# Antibody Fv variants against a Gloeobacter histidine kinase

The target was a histidine kinase from Gloeobacter, possibly a single domain of it.

Target sequence: MFDDWRIRYLLECLPQIAWTARANGALDCCNKRALDYTGMSGEQLQGWGWKAVVHPKDLPSCLQRGYKATRTGTSYAMEYRLRAGDGNYRWHLMQVQPIRDAEGRIAQWFGTCTDIDAYKSCIRPASDGESGQHES

Starting heavy (HC) and light (LC) variable domains, each numbered sequentially: VH: QVQLQQSGAELVRPGASVTLSCKASGYNFTSSLMHWVKQTPVHGLEWIGTILPILDVTAYNQKFKGKAILTAGKSSSTAYMELRSLTSEDSAVYYCTGLGSVLAYWGQGTLVTVSA VL: DVVMTQTPLSLPVSLGDQASISCRSSQSLVHSDGKTGLHWYLQKPGQSPNLLIYKVSNRASGVPDRFSGSGSGTDFTLKISRVEAEDLGVYFCSQSSPKSDTFGGGTKLEIK

Predicted complex (target, then binder):
């Protein structure tokens, strides 16, 4: 499905980080934007390697949301911090959707990460940069 | 079974716009490619563009950029193509087709006639 | 742009004949995964195109084994070992690539 040449080209056309994962959540593909941002190779990010670029304070909730989604088969979104190649973290909105087979079972996951750091800087007090708390 | 059911024939005036629809069933619409193809006697089959609904992302044949706009309703499993600023050269049969880079399934076609 | 050239434009046959249709691309259709994005379609009168052969030589579901595809790189051939009345119509080759699809101009298979 996401082995398709056109689909892989369309992933490269997105202005966002884009990725796919196996049913269990292990990363299987990401676009060049993900590689450029993180400074990591696809091989380094594949499987569970992506954990290394999630901010340590955000990783537990990221894993919990993913685990819940695998049990319930539901789409989800969350904000978390991803480490760039220079070592700095930026806030991203991650949006995740299941891809189902003909029997309705989850075959894969698809997700995007949109850089929202400039947005967060405009609306969040400068003294609180460690968690996903937001003005709302 | 995979089915692609297209909207009915359109008779429209030059300068107008029209939106064609393609309702998909029997497969996972959101994670599959949907393509649109134009057929005329002069030019044969021409690929217009492709949408991947789960990403809401499109690729267009350069010839059709600005002419065609592809969208999708994920909950309705329906692909749409808007044709803008119609001229007589837009008179054609238009097909939706999928599911991947191989065009394995085709809709029945929609005839668009642009006439003054 | 990838240009697809089919020959002949018209192919008159008698039923039971062998038929052969050529498709040539302006550039290699071999992609980075080693697979070739060359496909064949039949459009019967009054119908939509139907997939016959994908990726050079793979028959689509329900396509009889009298249809075969071959070729590599830029030169491709569709063969019909024994033409039947249901095989009449217009045959198109196409290429698929990451960025585009392009079709050949078509070959009309018709009775002499």

All structures and effects on binding described here were computed, and none was measured.

## CDR-H3 and CDR-L3

The first variant changed HC Gly100 to Tyr, at a CDR-H3 position that only grazed target Asp4. The mutation was predicted to be beneficial, and this variant became the working design. The tyrosine packed against target Asp4 and Ile7, probably filling space that glycine had left empty.

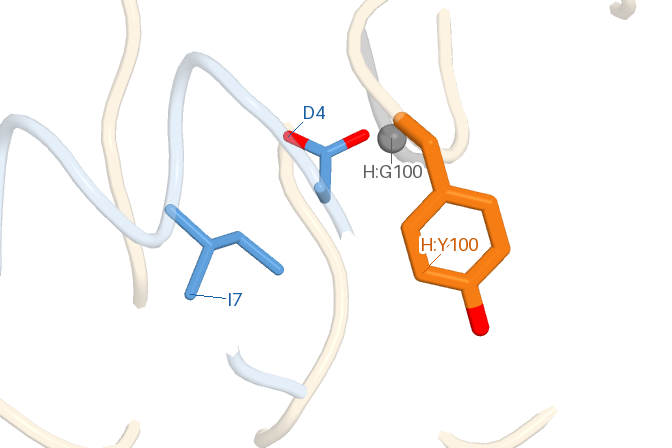
HC Gly100 to Tyr beside target Asp4 and Ile7, with the old residue in gray, the new one in orange and the target in blue. Only one of the repeated predictions is pictured each time, with dashes for its possible hydrogen bonds; only those that persist from model to model count as bonds in the text.

Next, HC Ser101 was mutated to Asp. The serine had hydrogen-bonded to target Asp4 through both backbone and side chain, and also to the backbone of target Arg6. Predicted binding was weaker, so serine stayed. Of these bonds, the aspartate kept only the one from its backbone to Asp4, and LC Lys55 lost contact with target Trp5. Repulsion between the new carboxylate and nearby Asp4 was the likely cause.

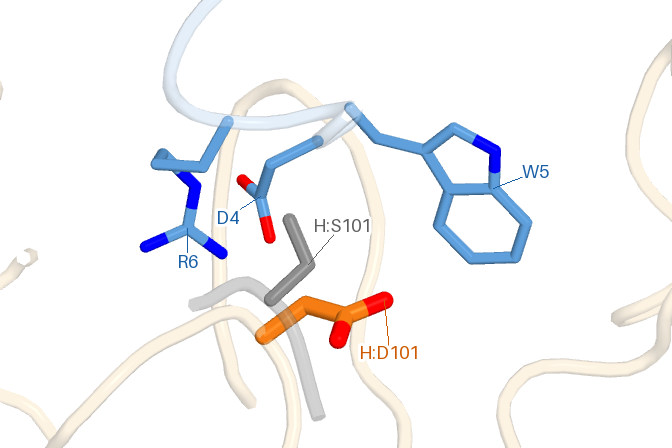
HC Ser101 to Asp, with target Asp4, Trp5 and Arg6.

In CDR-L3, LC Ser96 to Asp replaced a residue in marginal contact with target Trp5. The variant ranked far worse and was dropped. Although the aspartate packed against Trp5, that tryptophan lost its hydrogen bond with LC Asp33 and its packing with LC Lys55. The added charge may have disturbed the arrangement around the indole ring.

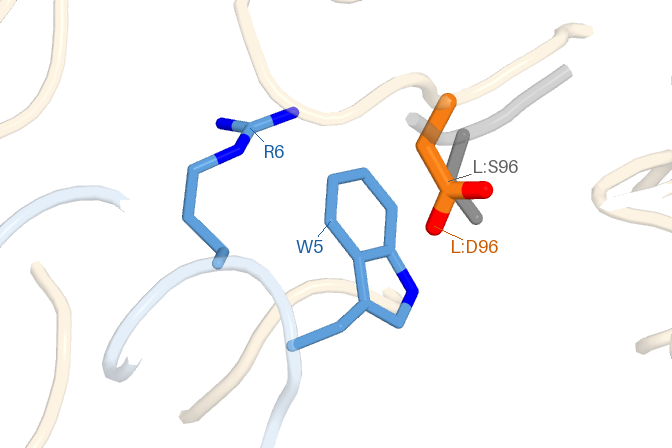
LC Ser96 to Asp, with target Trp5 and Arg6.

HC Ser101 to Ile put a hydrocarbon side chain in place of the hydroxyl that bonded to target Asp4 and the Arg6 backbone. This mutation was predicted to be neutral and was not adopted. Isoleucine retained the backbone bond to Asp4 and lay against target Asp4, Trp5 and Arg6, while HC His35 gained a hydrogen bond to Arg6. These gains plausibly offset the loss of the hydroxyl.

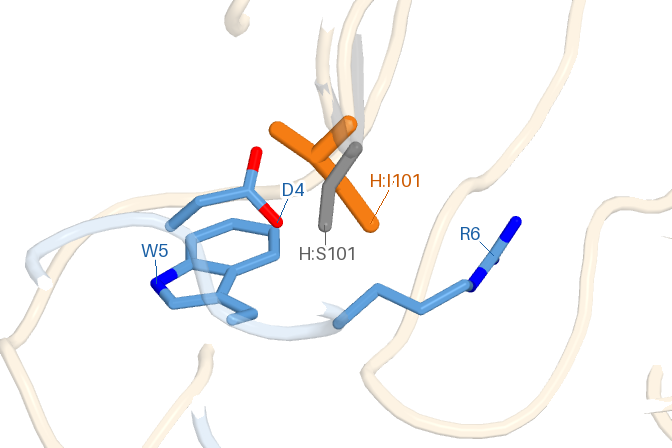
HC Ser101 to Ile, with target Asp4, Trp5 and Arg6.

LC Ser100, whose backbone hydrogen-bonded to target Arg6, was then changed to Gly. Predicted binding was much weaker than for the working design. The glycine made only faint contact with Arg6; elsewhere, HC Ser31 gained contact with target Met1 and HC Leu55 lost contact with target Leu14. Since glycine has the same backbone bonding groups, the missing hydrogen bond suggested that serine had helped to hold the loop in shape.

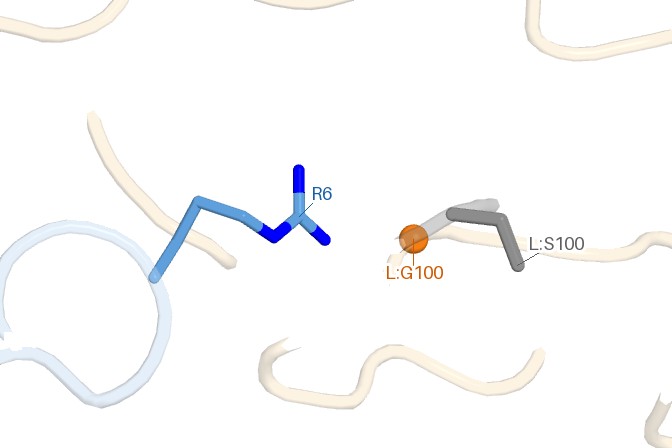
LC Ser100 to Gly, with target Arg6.

## CDR-H2 near target Ile7

HC Leu52 to Val shortened a side chain that rested against target Ile7. The variant ranked about level with the working design, which kept leucine. Valine scarcely reached target Ile7 and Leu10, and HC Leu55 again lost contact with target Leu14. This patch appeared to tolerate looser packing, which also made the Leu14 contact an unlikely explanation for the preceding result.

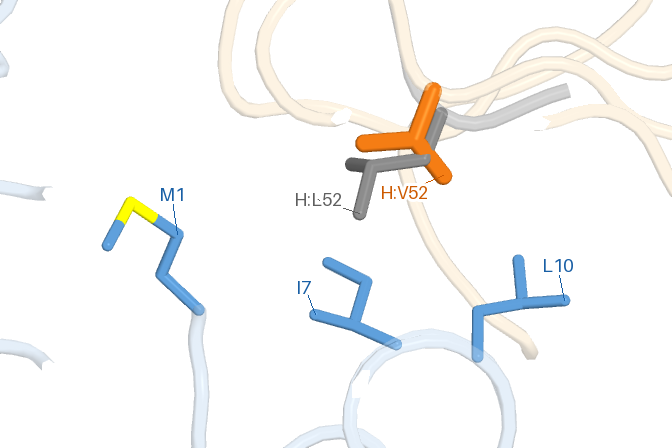
HC Leu52 to Val, with target Met1, Ile7 and Leu10.

## The loops around target Trp5 and Arg6

LC Asp101, which formed a salt bridge from CDR-L3 to target Arg6, was mutated to Pro. The change was predicted to be strongly deleterious and was discarded. The complex could not be modelled reliably, leaving no new contacts to interpret. Loss of the charge pair was a likely cause, although proline could also have distorted the loop.

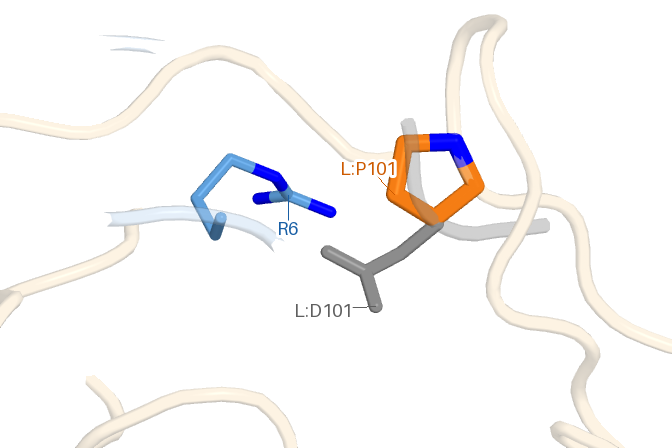
LC Asp101 to Pro, overlaid on the working design's pose, with target Arg6.

In CDR-L1, LC His31 to Asp removed a ring that packed against target Trp5. This variant ranked far worse, and histidine was retained. The aspartate only brushed Trp5, and neighbouring LC Asp33 lost both its hydrogen bond and its packing there. HC Ser101 picked up both kinds of contact with Trp5, apparently without compensating. A second carboxylate in this loop was probably a poor substitute for a flat ring against the indole.

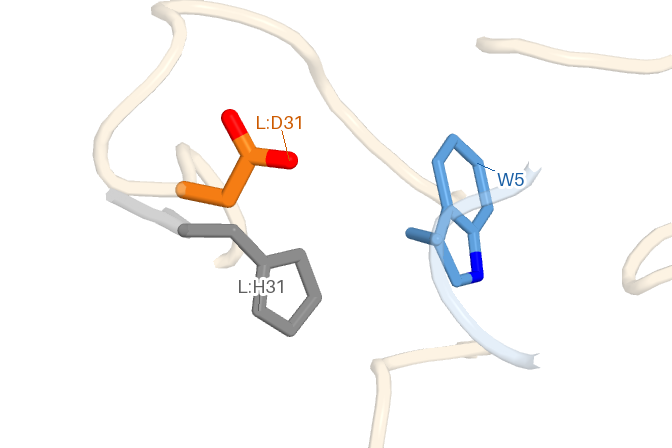
LC His31 to Asp, with target Trp5.

LC Pro98 to Ile altered a CDR-L3 residue that lay against target Trp5 and Tyr9 and hydrogen-bonded through its backbone to target Arg6. The mutation was predicted to weaken binding greatly and was set aside. No dependable binding geometry emerged. Because isoleucine is also nonpolar, the result suggested a need for proline's particular shape or its restraint of the backbone.

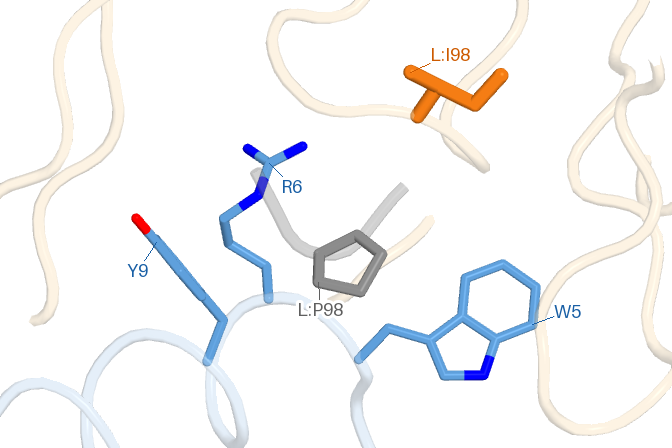
LC Pro98 to Ile, overlaid on the working design's pose, with target Trp5, Arg6 and Tyr9.

In CDR-H1, HC Leu33 was in contact with target Arg6 and Ile7 and was mutated to Phe. Predicted binding was far weaker, so leucine remained. The phenylalanine touched Arg6 and target Leu10, but not Ile7. HC Ala59 and HC Ser101 gained contacts with target Tyr9 and Asp3, respectively. However, HC Asn28 lost its hydrogen bond to the target Arg100 backbone, HC Leu52 left Ile7, and HC Leu55 left target Leu14. Such scattered changes suggested that the bulky ring had shifted the whole interface.

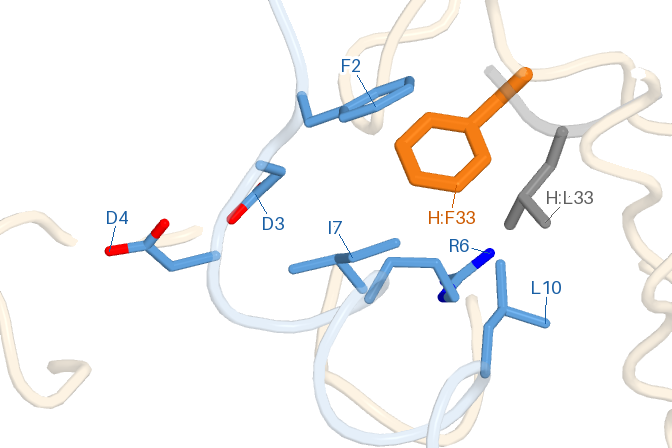
HC Leu33 to Phe, with target residues including Arg6, Ile7 and Leu10.

HC Ser101 to Thr added a methyl group to the CDR-H3 residue that bonded to target Asp4 and the Arg6 backbone. It was predicted to strengthen binding and joined HC Tyr100 in the working design. Threonine preserved the serine's hydrogen bonds and also packed against target Trp5. It thus seemed to combine the polar contacts of serine with some of the packing seen with isoleucine.

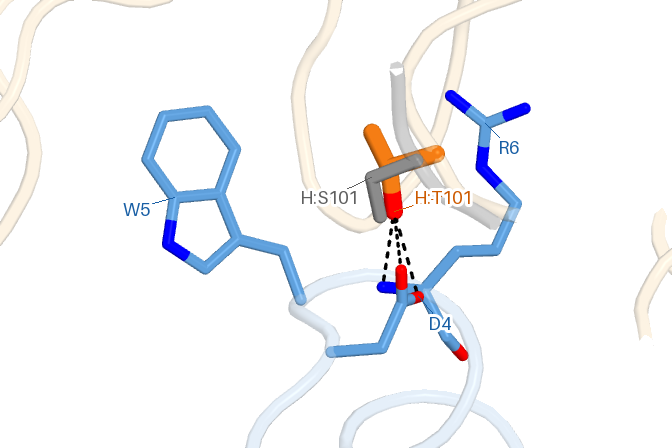
HC Ser101 to Thr, with target Asp4, Trp5 and Arg6.

On this background, LC Asp101, the salt-bridge partner of target Arg6, was changed to Ala. The variant ranked far worse and was not carried forward. As with proline, its placement on the target was uncertain. Alanine imposes little backbone strain, so the two results together pointed to loss of the carboxylate as the shared cause.

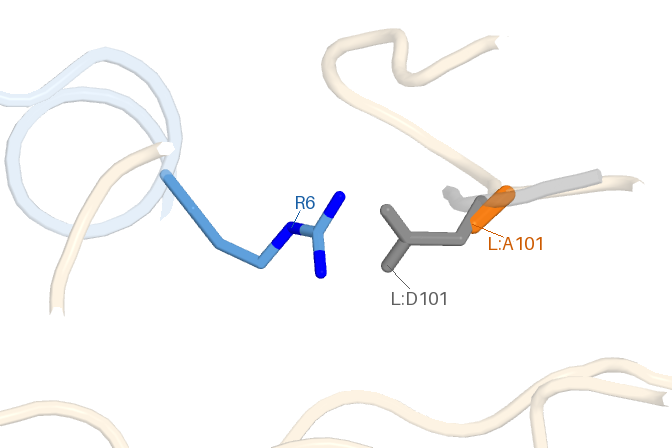
LC Asp101 to Ala, overlaid on the working design's pose, with target Arg6.

HC Thr50 to Asp changed a CDR-H2 residue that hydrogen-bonded to target Arg6 and packed against it. Predicted binding was much weaker, and threonine was kept. No trustworthy model of the complex was available to show why. Although an acid can pair with arginine, Arg6 already had LC Asp101 as a partner, and burying another negative charge nearby may have been costly.

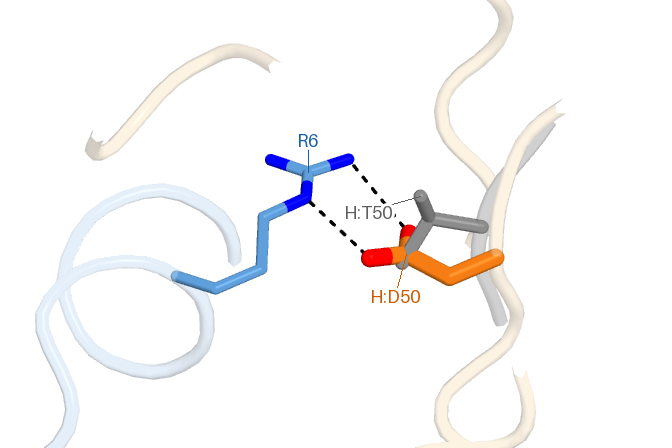
HC Thr50 to Asp, overlaid on the working design's pose, with target Arg6.

HC His35 in CDR-H1, which also hydrogen-bonded to and lay against target Arg6 in the working design, was mutated to Pro. This was predicted to be highly deleterious and was rejected. The variant could not be positioned on the target with confidence. Proline lacks both the imidazole and a backbone NH, so it may have disrupted the local fold as well as the contact.

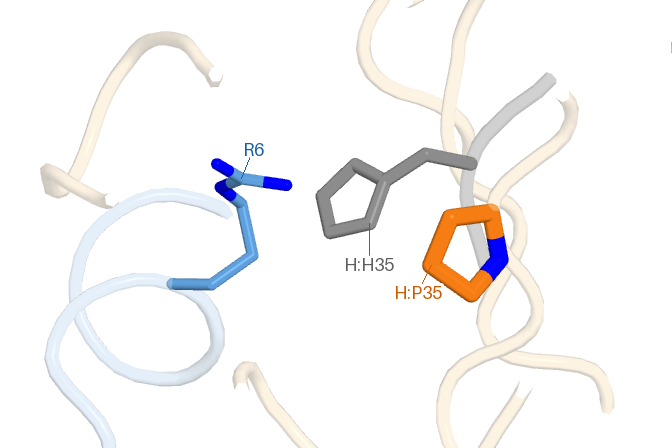
HC His35 to Pro, overlaid on the working design's pose, with target Arg6.

## CDR-H2 near target Leu10

HC Val57, which packed against target Leu10 in the working design, was mutated to Pro. The variant ranked far better and became the working design. Proline contacted Leu10 and also target Leu14, which valine had touched in the starting design. HC Ile54 meanwhile exchanged contact with target Ile99 for target Met1. The ring may have stiffened the loop in a shape suited to the leucines, but the contacts alone did not explain so large a gain.

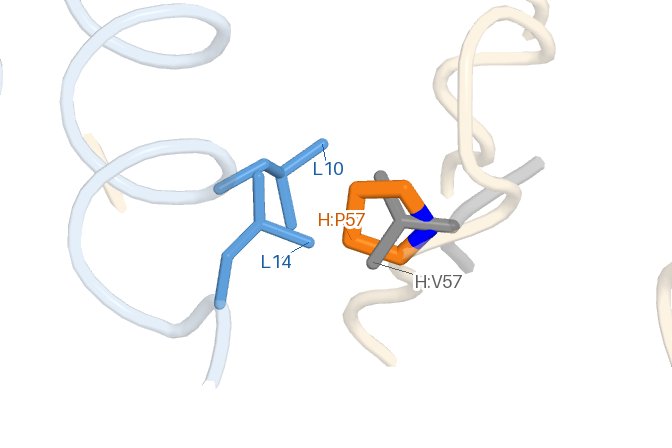
HC Val57 to Pro, with target Leu10 and Leu14.

## The complete interface

The best design combined HC Gly100 to Tyr, HC Ser101 to Thr and HC Val57 to Pro with an unchanged LC. It ranked far better than the starting design, and its interface was predicted with confidence.

Final sequence: VH: QVQLQQSGAELVRPGASVTLSCKASGYNFTSSLMHWVKQTPVHGLEWIGTILPILDPTAYNQKFKGKAILTAGKSSSTAYMELRSLTSEDSAVYYCTGLYTVLAYWGQGTLVTVSA VL: DVVMTQTPLSLPVSLGDQASISCRSSQSLVHSDGKTGLHWYLQKPGQSPNLLIYKVSNRASGVPDRFSGSGSGTDFTLKISRVEAEDLGVYFCSQSSPKSDTFGGGTKLEIK

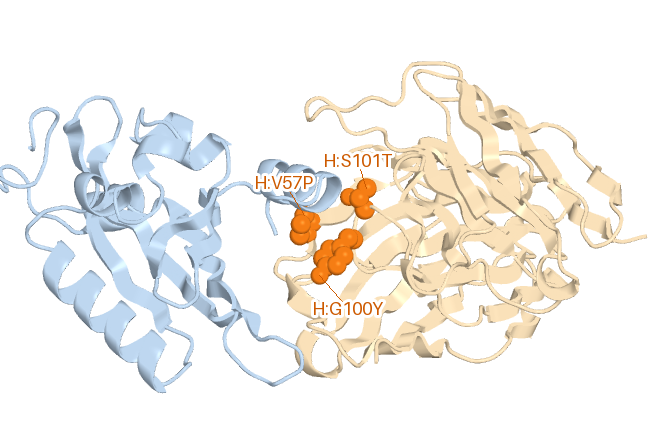
The final complex, with the target in pale blue, the binder in pale orange and side chains that differ from the start as orange spheres.

The predictions favored a binder that enclosed target Arg6 with a carboxylate at LC 101, backbone hydrogen bonds from CDR-L3, and the polar side chains of HC His35 and HC Thr50. Against target Trp5, they favored the rings of LC His31 and LC Pro98. In CDR-H3, they preferred an aromatic residue to glycine at HC 100, and a side chain offering both a hydroxyl and nonpolar packing at HC 101. The target's Ile7, Leu10 and Leu14 surface suited nonpolar residues, with proline preferred at HC 57 and either leucine or valine tolerated at HC 52.

The predictions disfavored new acidic residues near target Asp4, Trp5 and Arg6, since aspartate ranked worse at HC 50, HC 101, LC 31 and LC 96. They also argued against a bulky aromatic at HC 33, proline at HC 35, glycine at LC 100 and removal of the LC Asp101 salt bridge.